User: The target is a TrpR-like protein of the YerC/YecD family from the Patescibacteria group, and the binder is a nanobody.

Target sequence: MPRYKAEKISYDKQDQLMDKFCEILSNLESKNAIRDFLKDLLNRQERMMLIRRLLIAEMLEQGITYREIIKKLKCGSPTIARVERWLHFGRQGYKKALEKKKKK

Starting nanobody: QVQLQESGGGLVQAGGSLRLSCAASERLSRFEVVGWYRQAPGKEREFVATIDRPGYTYYADSVKGRFTISRDNAKNTVYLQMNSLKPEDTAVYYCAAAREEGDDVTIYWGQGTQVTVSS

Predicted starting complex, target first:
Amino acid sequence: MPRYKAEKISYDKQDQLMDKFCEILSNLESKNAIRDFLKDLLNRQERMMLIRRLLIAEMLEQGITYREIIKKLKCGSPTIARVERWLHFGRQGYKKALEKKKKK
Amino acid sequence: QVQLQESGGGLVQAGGSLRLSCAASERLSRFEVVGWYRQAPGKEREFVATIDRPGYTYYADSVKGRFTISRDNAKNTVYLQMNSLKPEDTAVYYCAAAREEGDDVTIYWGQGTQVTVSS
Repeated sequence: MPRYKAEKISYDKQDQLMDKFCEILSNLESKNAIRDFLKDLLNRQERMMLIRRLLIAEMLEQGITYREIIKKLKCGSPTIARVERWLHFGRQGYKKALEKKKKK
Repeated sequence: QVQLQESGGGLVQAGGSLRLSCAASERLSRFEVVGWYRQAPGKEREFVATIDRPGYTYYADSVKGRFTISRDNAKNTVYLQMNSLKPEDTAVYYCAAAREEGDDVTIYWGQGTQVTVSS
């Protein structure tokens, strides 16, 4: 069966689809609504791989070493390095997601 | 081979303005993100501002409200308008671009342009 392959979709279309997906997420009203959507959308393995990337980013921000991250999360150095590149470069998406928000 | 060429650096008094340019050897649409980093003597290279493929912009807190990133896709060029410059902004400014292919992310760097802000 054919797979939905990113390289067969133009960059403009990929950006449009990403915006649509993010708009859907932004309209969910609570943590529980987001959880329910993500559990229906993604299988267990997909969810764990996404969460592992977030945990890597969080541990890097805490100053935890590659050695300790590998031990705790059972991941390889290349995986940590990829997360670290985006943590410090690009859209600051990890830093914003992990930022402690001030209550008003 | 991706090449990024910065220009527009120089010496300026505090409160002044400069505009940096970064000309890319490829279409900007081939990069996920293009932008500016800087390195002051004895310090690590730090994030300044980026613009992603759809056109969203991101800034370091230290430059928000003073610096504006923009681009001209027809000229394959990214700009950094720097206003209200402070001596703390003195650094070598590097253009950088990220390309994502499959699982790999490659970061391309320019050679840098010196910005010096005198008090």

What is the site like?

Reply: It spans target helix residues, including Y11, D15, W86 and F89, and a loop carrying G90, R91 and Q92. Numbering is sequential along each chain, with no antibody scheme. All structures and outcomes here are model predictions, so experiments might show something different. Each step is compared with the baseline, the best design so far, and only an improvement is carried forward.

User: Is the nanobody with T50Y, R53K and A98V worse at binding than the starting design?

Reply: Yes, it is predicted to be far worse. In CDR2, Y50 trades threonine's hydrogen bond to the target G90 backbone for one to target K96, and K53 only grazes target Y11. In CDR3, V98 loses alanine's contact with target F89. Binder D52 also loses its salt bridge to target R91. Crowding is plausible, but no single mutation can be blamed.

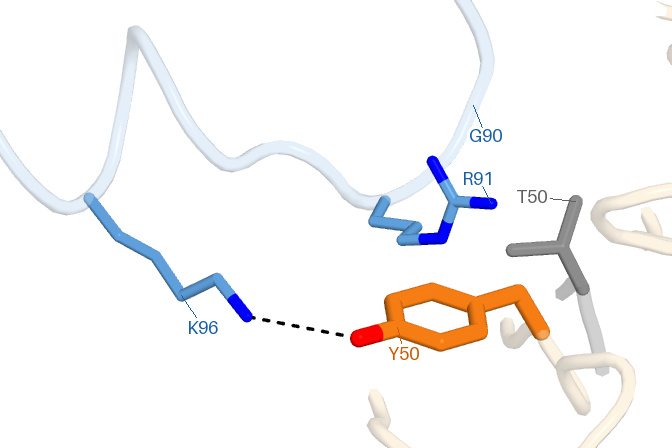
T50Y is shown with target G90, R91 and K96, with the old side chain gray, the new one orange and target residues blue. Dashes in these pictures mark polar contacts in a single prediction; the text counts only contacts that most of the models share.

User: Would you label E32D a gain, a loss or neutral?

Reply: Neutral, by prediction. The shorter CDR1 acid gives up its salt bridge to target R91, while CDR3 gains contacts with target R82, R85 and W86, which may compensate.

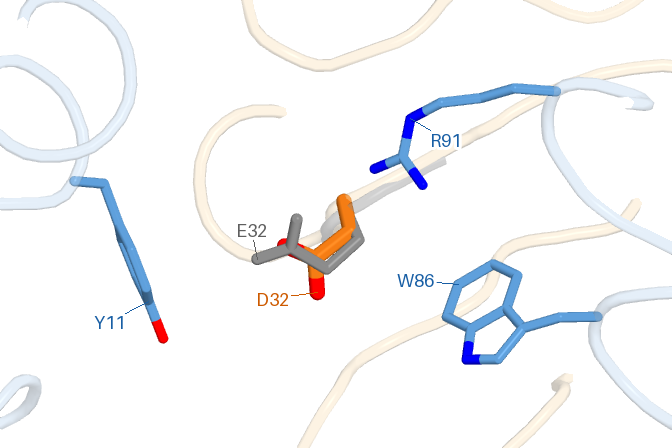
E32D is shown with target Y11, W86 and R91.

User: Do V33D, Y56I and Y58D improve binding?

Reply: No, they give a large predicted regression. In the baseline, binder V33 lies against target W86, G90 and R91, binder Y58 meets that same arginine, and binder Y56 hardly reaches target D19. The variant cannot be placed reliably, so a penalty for burying charge at position 33 is only a guess.

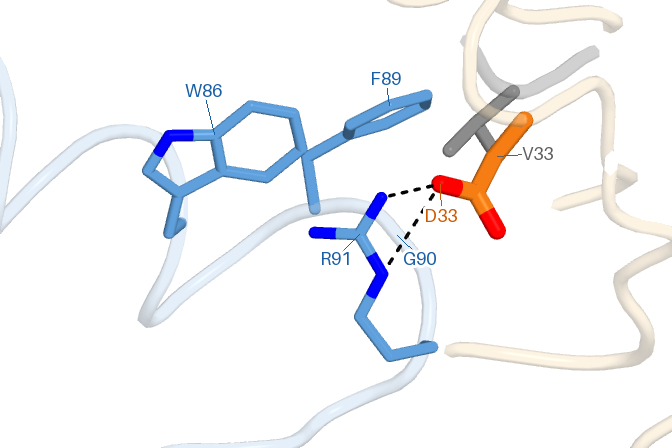
V33D is shown with target W86, F89, G90 and R91.

User: Is the V33L, Y56R and I107V variant worse than the baseline?

Reply: Yes, modelled binding is worse. Binder L33 adds contact with target F89, binder R56 forms a salt bridge to target D19, and V107 in CDR3 stays on target F89. Binder D52 stops packing against target R91, but the contacts do not clearly explain the loss.

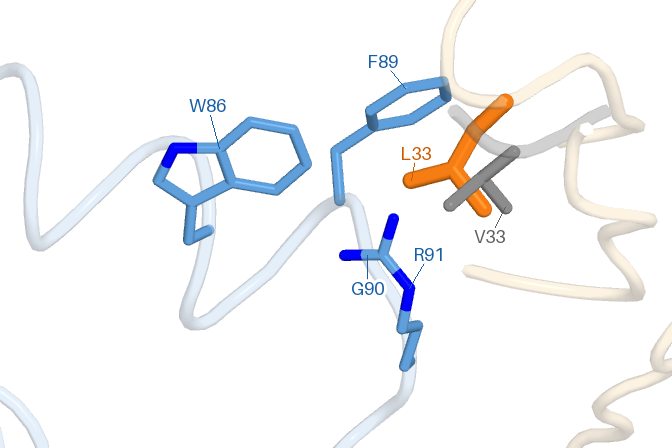
V33L is shown with target W86, F89, G90 and R91.

User: Gain, loss or neutral for V33L, P54L and E101Y?

Reply: A predicted loss. Binder L54 rests on target D15 as proline does, and position 101 still has no lasting contact. Again binder L33 reaches target F89 while binder D52 loses packing on target R91. Leucine may be too large here, though it is not tested alone.

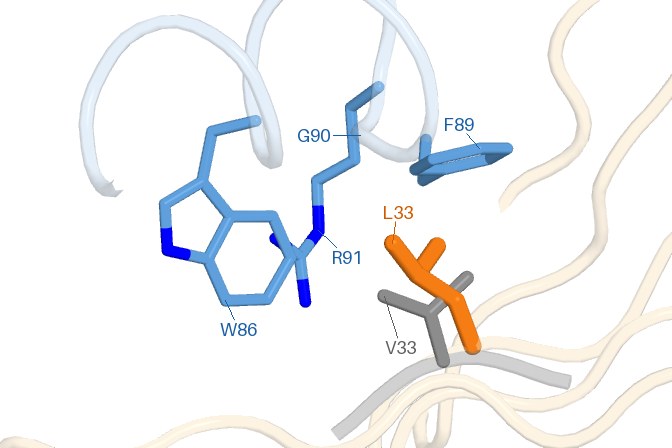
V33L is shown beside target W86, F89, G90 and R91.

User: Are E32R, R53G and A96R an improvement?

Reply: No, computed binding is far worse, with no dependable structure for the complex. The original residues meet target R91, Y11 and F89, respectively. Charge reversal beside an arginine, removal of a packing side chain and bulk in place of alanine could all contribute.

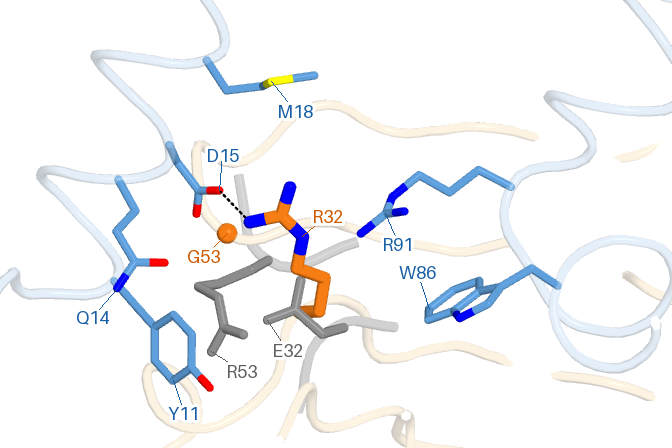
E32R and R53G are shown with target residues including Y11, D15, W86 and R91.

User: Do D52T, A98G and V105I make binding worse?

Reply: No, it is predicted to be better, and all three enter the baseline. Binder T52 keeps packing on target R91 without the salt bridge, and binder G98 gives up contact with target W86 and F89. Binder I105 covers target R85 as well as W86, which also gains packing from binder E100 and a backbone hydrogen bond from binder D103. A better CDR3 fit may outweigh the losses, which include hydrogen bonds to target G90.

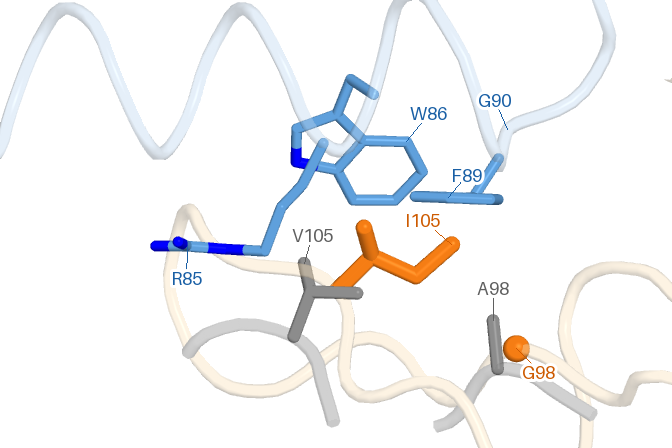
V105I and A98G are shown with target R85, W86, F89 and G90.

User: How would you label I105V on this new baseline?

Reply: A predicted loss. Valine still touches target R85 and W86, even adding a backbone hydrogen bond to the former. However, the bond from binder D103 to target W86 disappears, as does the salt bridge from binder E32 to target R91. This isolates a benefit of isoleucine, whose extra carbon may help seat the loop.

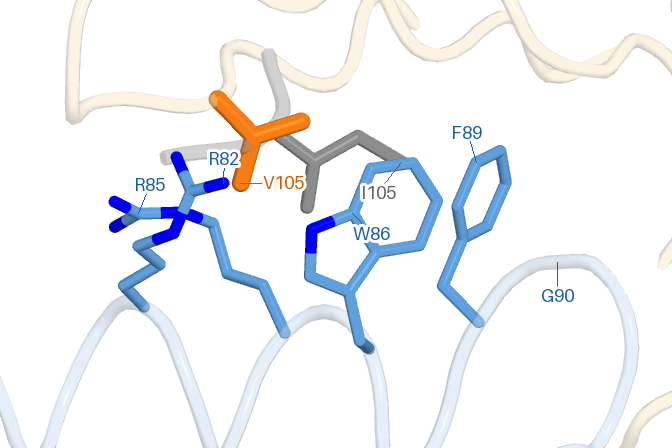
I105V is shown with target R82, R85, W86, F89 and G90.

User: Does combining R30G, I105V and I107V improve binding?

Reply: No, the predicted regression is large. Binder position 30 only skims target Y11 either way. Both valines keep their target partners, but binder D103 loses its bond to target W86, and binder D104 its packing on target R82. The drop exceeds that of I105V alone, suggesting an added cost from one or both other mutations.

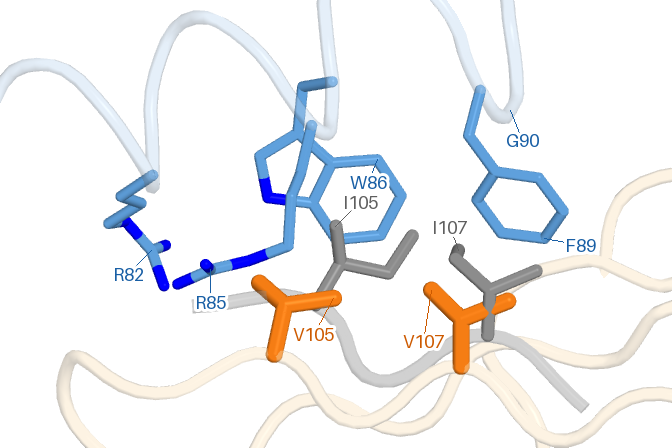
I105V and I107V are shown with target R82, R85, W86, F89 and G90.

User: Is I107R worse than the baseline?

Reply: No, they are comparable in the predictions, so isoleucine stays. Arginine keeps the contact with target F89 and also reaches target R85. Its long, flexible carbon stem probably stands in for isoleucine.

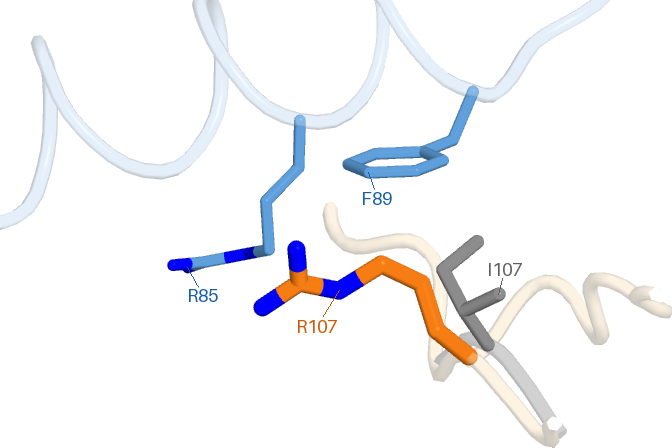
I107R is shown with target R85 and F89.

User: Is Y56N a gain, a loss or neutral?

Reply: Neutral, as modelled. The tyrosine only brushes target D19, and asparagine makes no consistent contact, so there seems to be little to lose.

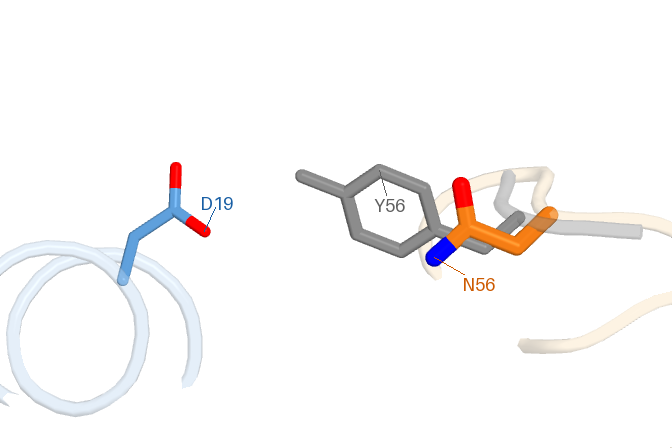
Y56N is shown with target D19.

User: Does E32W represent an improvement?

Reply: No, binding is expected to be far worse. Tryptophan lies against target R91 but cannot form the salt bridge. The nanobody shifts, losing the hydrogen bond from its Y37 to the target H88 backbone and the contact of its F47 with target Q92. Since E32D loses the bridge harmlessly on the earlier baseline, bulk is the likelier problem.

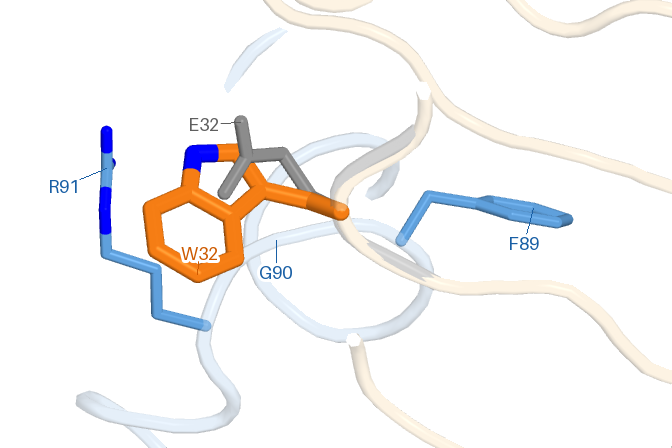
E32W is shown with target F89, G90 and R91, with the old binder laid onto the new pose.

User: Is the R30Y, D103N and D104Q variant worse at binding?

Reply: Yes, far worse by prediction. Binder D103 and D104 form salt bridges with target R82 and R85, respectively, which neutral amides cannot. Binder N103 makes only a backbone hydrogen bond to target R82, binder Q104 and Y30 find no stable partner, and the nanobody moves. Lost charge pairing is a likely cause, though it is not isolated.

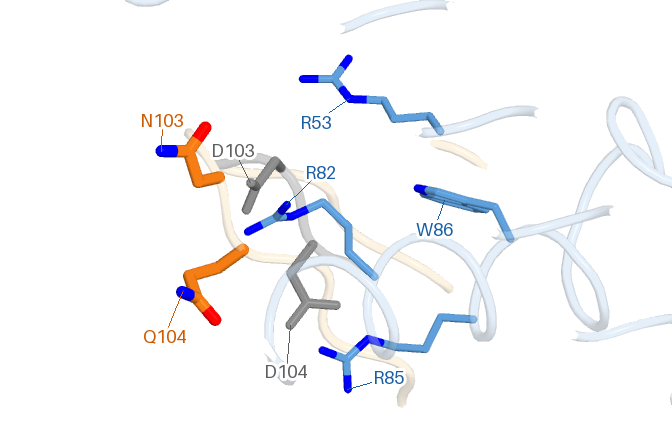
D103N and D104Q are shown with target R53, R82, R85 and W86.

User: Which label fits T52D, D104E and I105V?

Reply: A computed loss. Binder D52 restores its salt bridge to target R91, but binder E104, despite keeping the charge, loses the bridge to target R85. Binder D103 again loses its bond to target W86. I105V alone is also a loss, so the roles of the other mutations are unclear.

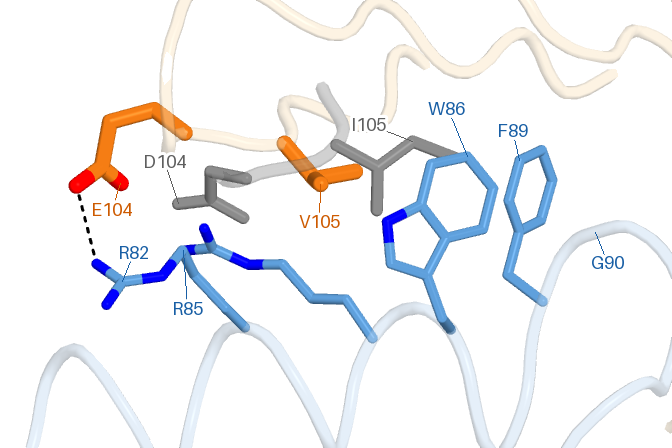
I105V and D104E are shown with target R82, R85, W86, F89 and G90.

User: Does I107Y improve binding?

Reply: No, it is a large predicted regression. Tyrosine still meets target F89, but binder W109 loses contact with that ring, and binder F47 leaves target Q92. As arginine is tolerated here, the rigid, wide ring probably matters more than length.

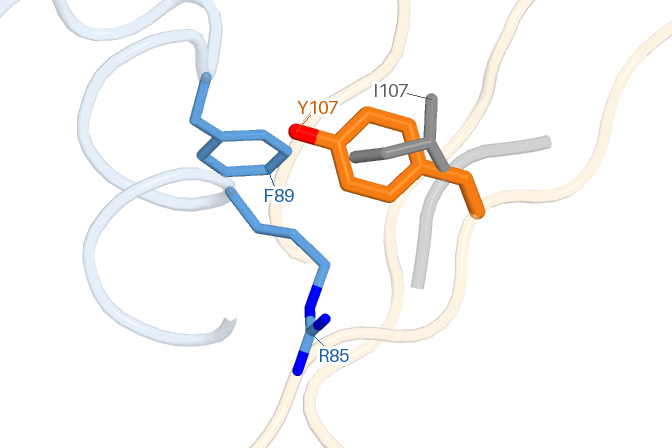
I107Y is shown with target R85 and F89.

User: Are T50E, D104Q and I105Y together worse than the baseline?

Reply: Yes, predicted binding is far worse, and no trustworthy placement emerges. The mutations put a charge near target G90, remove the acid paired with target R85 and replace the isoleucine lying on target R85 and W86. Any of these could be responsible.

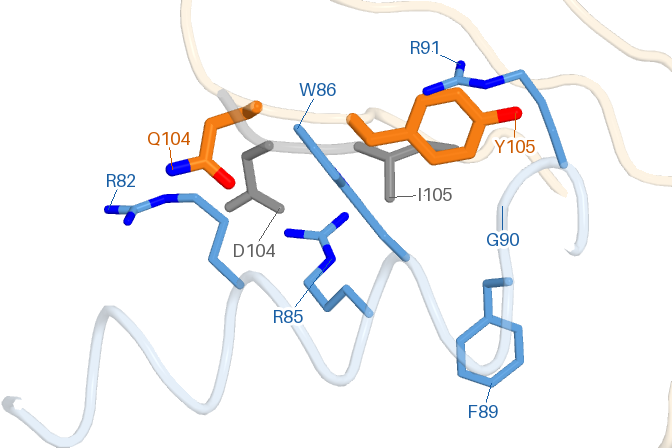
I105Y and D104Q are shown with target residues including R82, R85 and W86.

User: Gain, loss or neutral for Y58R?

Reply: A predicted gain, and it joins the baseline. Tyrosine at this CDR2 position rests against target Q92. Arginine keeps that contact, reaches target K96 and donates a hydrogen bond to the target R91 backbone. These additions appear to outweigh the nearby positive charge of the lysine.

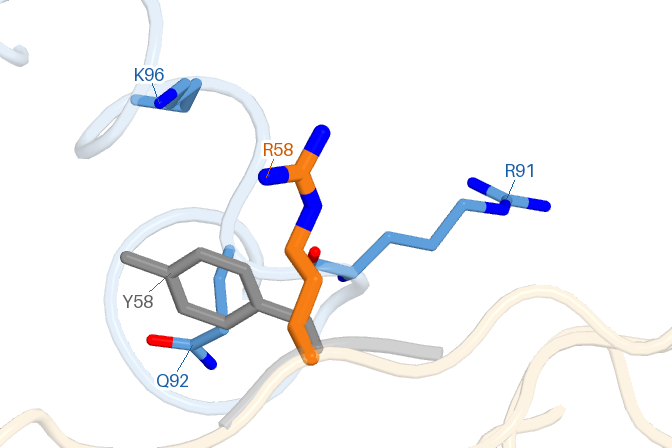
Y58R is shown with target R91, Q92 and K96.

User: Which design is best overall?

Reply: The one carrying D52T, Y58R, A98G and V105I. It is predicted to bind far better than the start, with a confidently modelled interface.

Its sequence: QVQLQESGGGLVQAGGSLRLSCAASERLSRFEVVGWYRQAPGKEREFVATITRPGYTRYADSVKGRFTISRDNAKNTVYLQMNSLKPEDTAVYYCAAGREEGDDITIYWGQGTQVTVSS

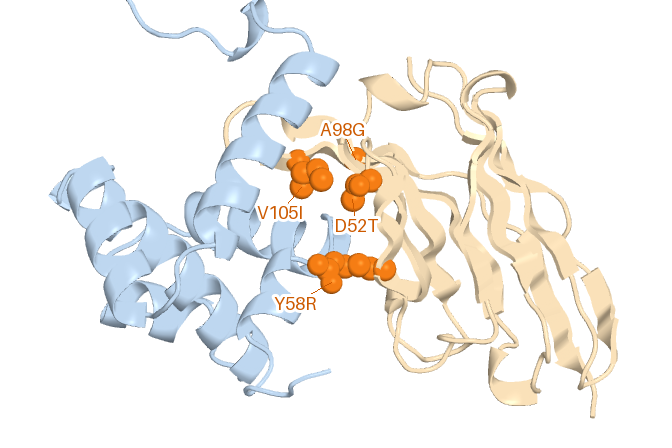
The whole final complex is shown with the target pale blue, the binder pale orange and side chains that differ from the start as orange spheres.

User: What does this target want from a binder?

Reply: The predictions favor close hydrophobic packing around target W86 and F89: isoleucine at binder position 105, isoleucine or flexible arginine at 107, and the framework aromatics Y37 and W109. They also favor keeping binder aspartates at 103 and 104, facing target R82 and R85.

Along the target loop from G90 to Q92, the favored binder has an acid at 32, valine at 33, phenylalanine at 47 and an arginine at 58 that reaches the backbone. Binder T52 and G98 belong to it too, though their separate benefits are unproven.

The predictions argue against large rings at binder positions 32 and 107, and against shortening 105 to valine. Combined mutations also caution against enlarging or charging 33 and 50, or neutralizing the CDR3 aspartates. An added contact or salt bridge does not by itself ensure better predicted binding.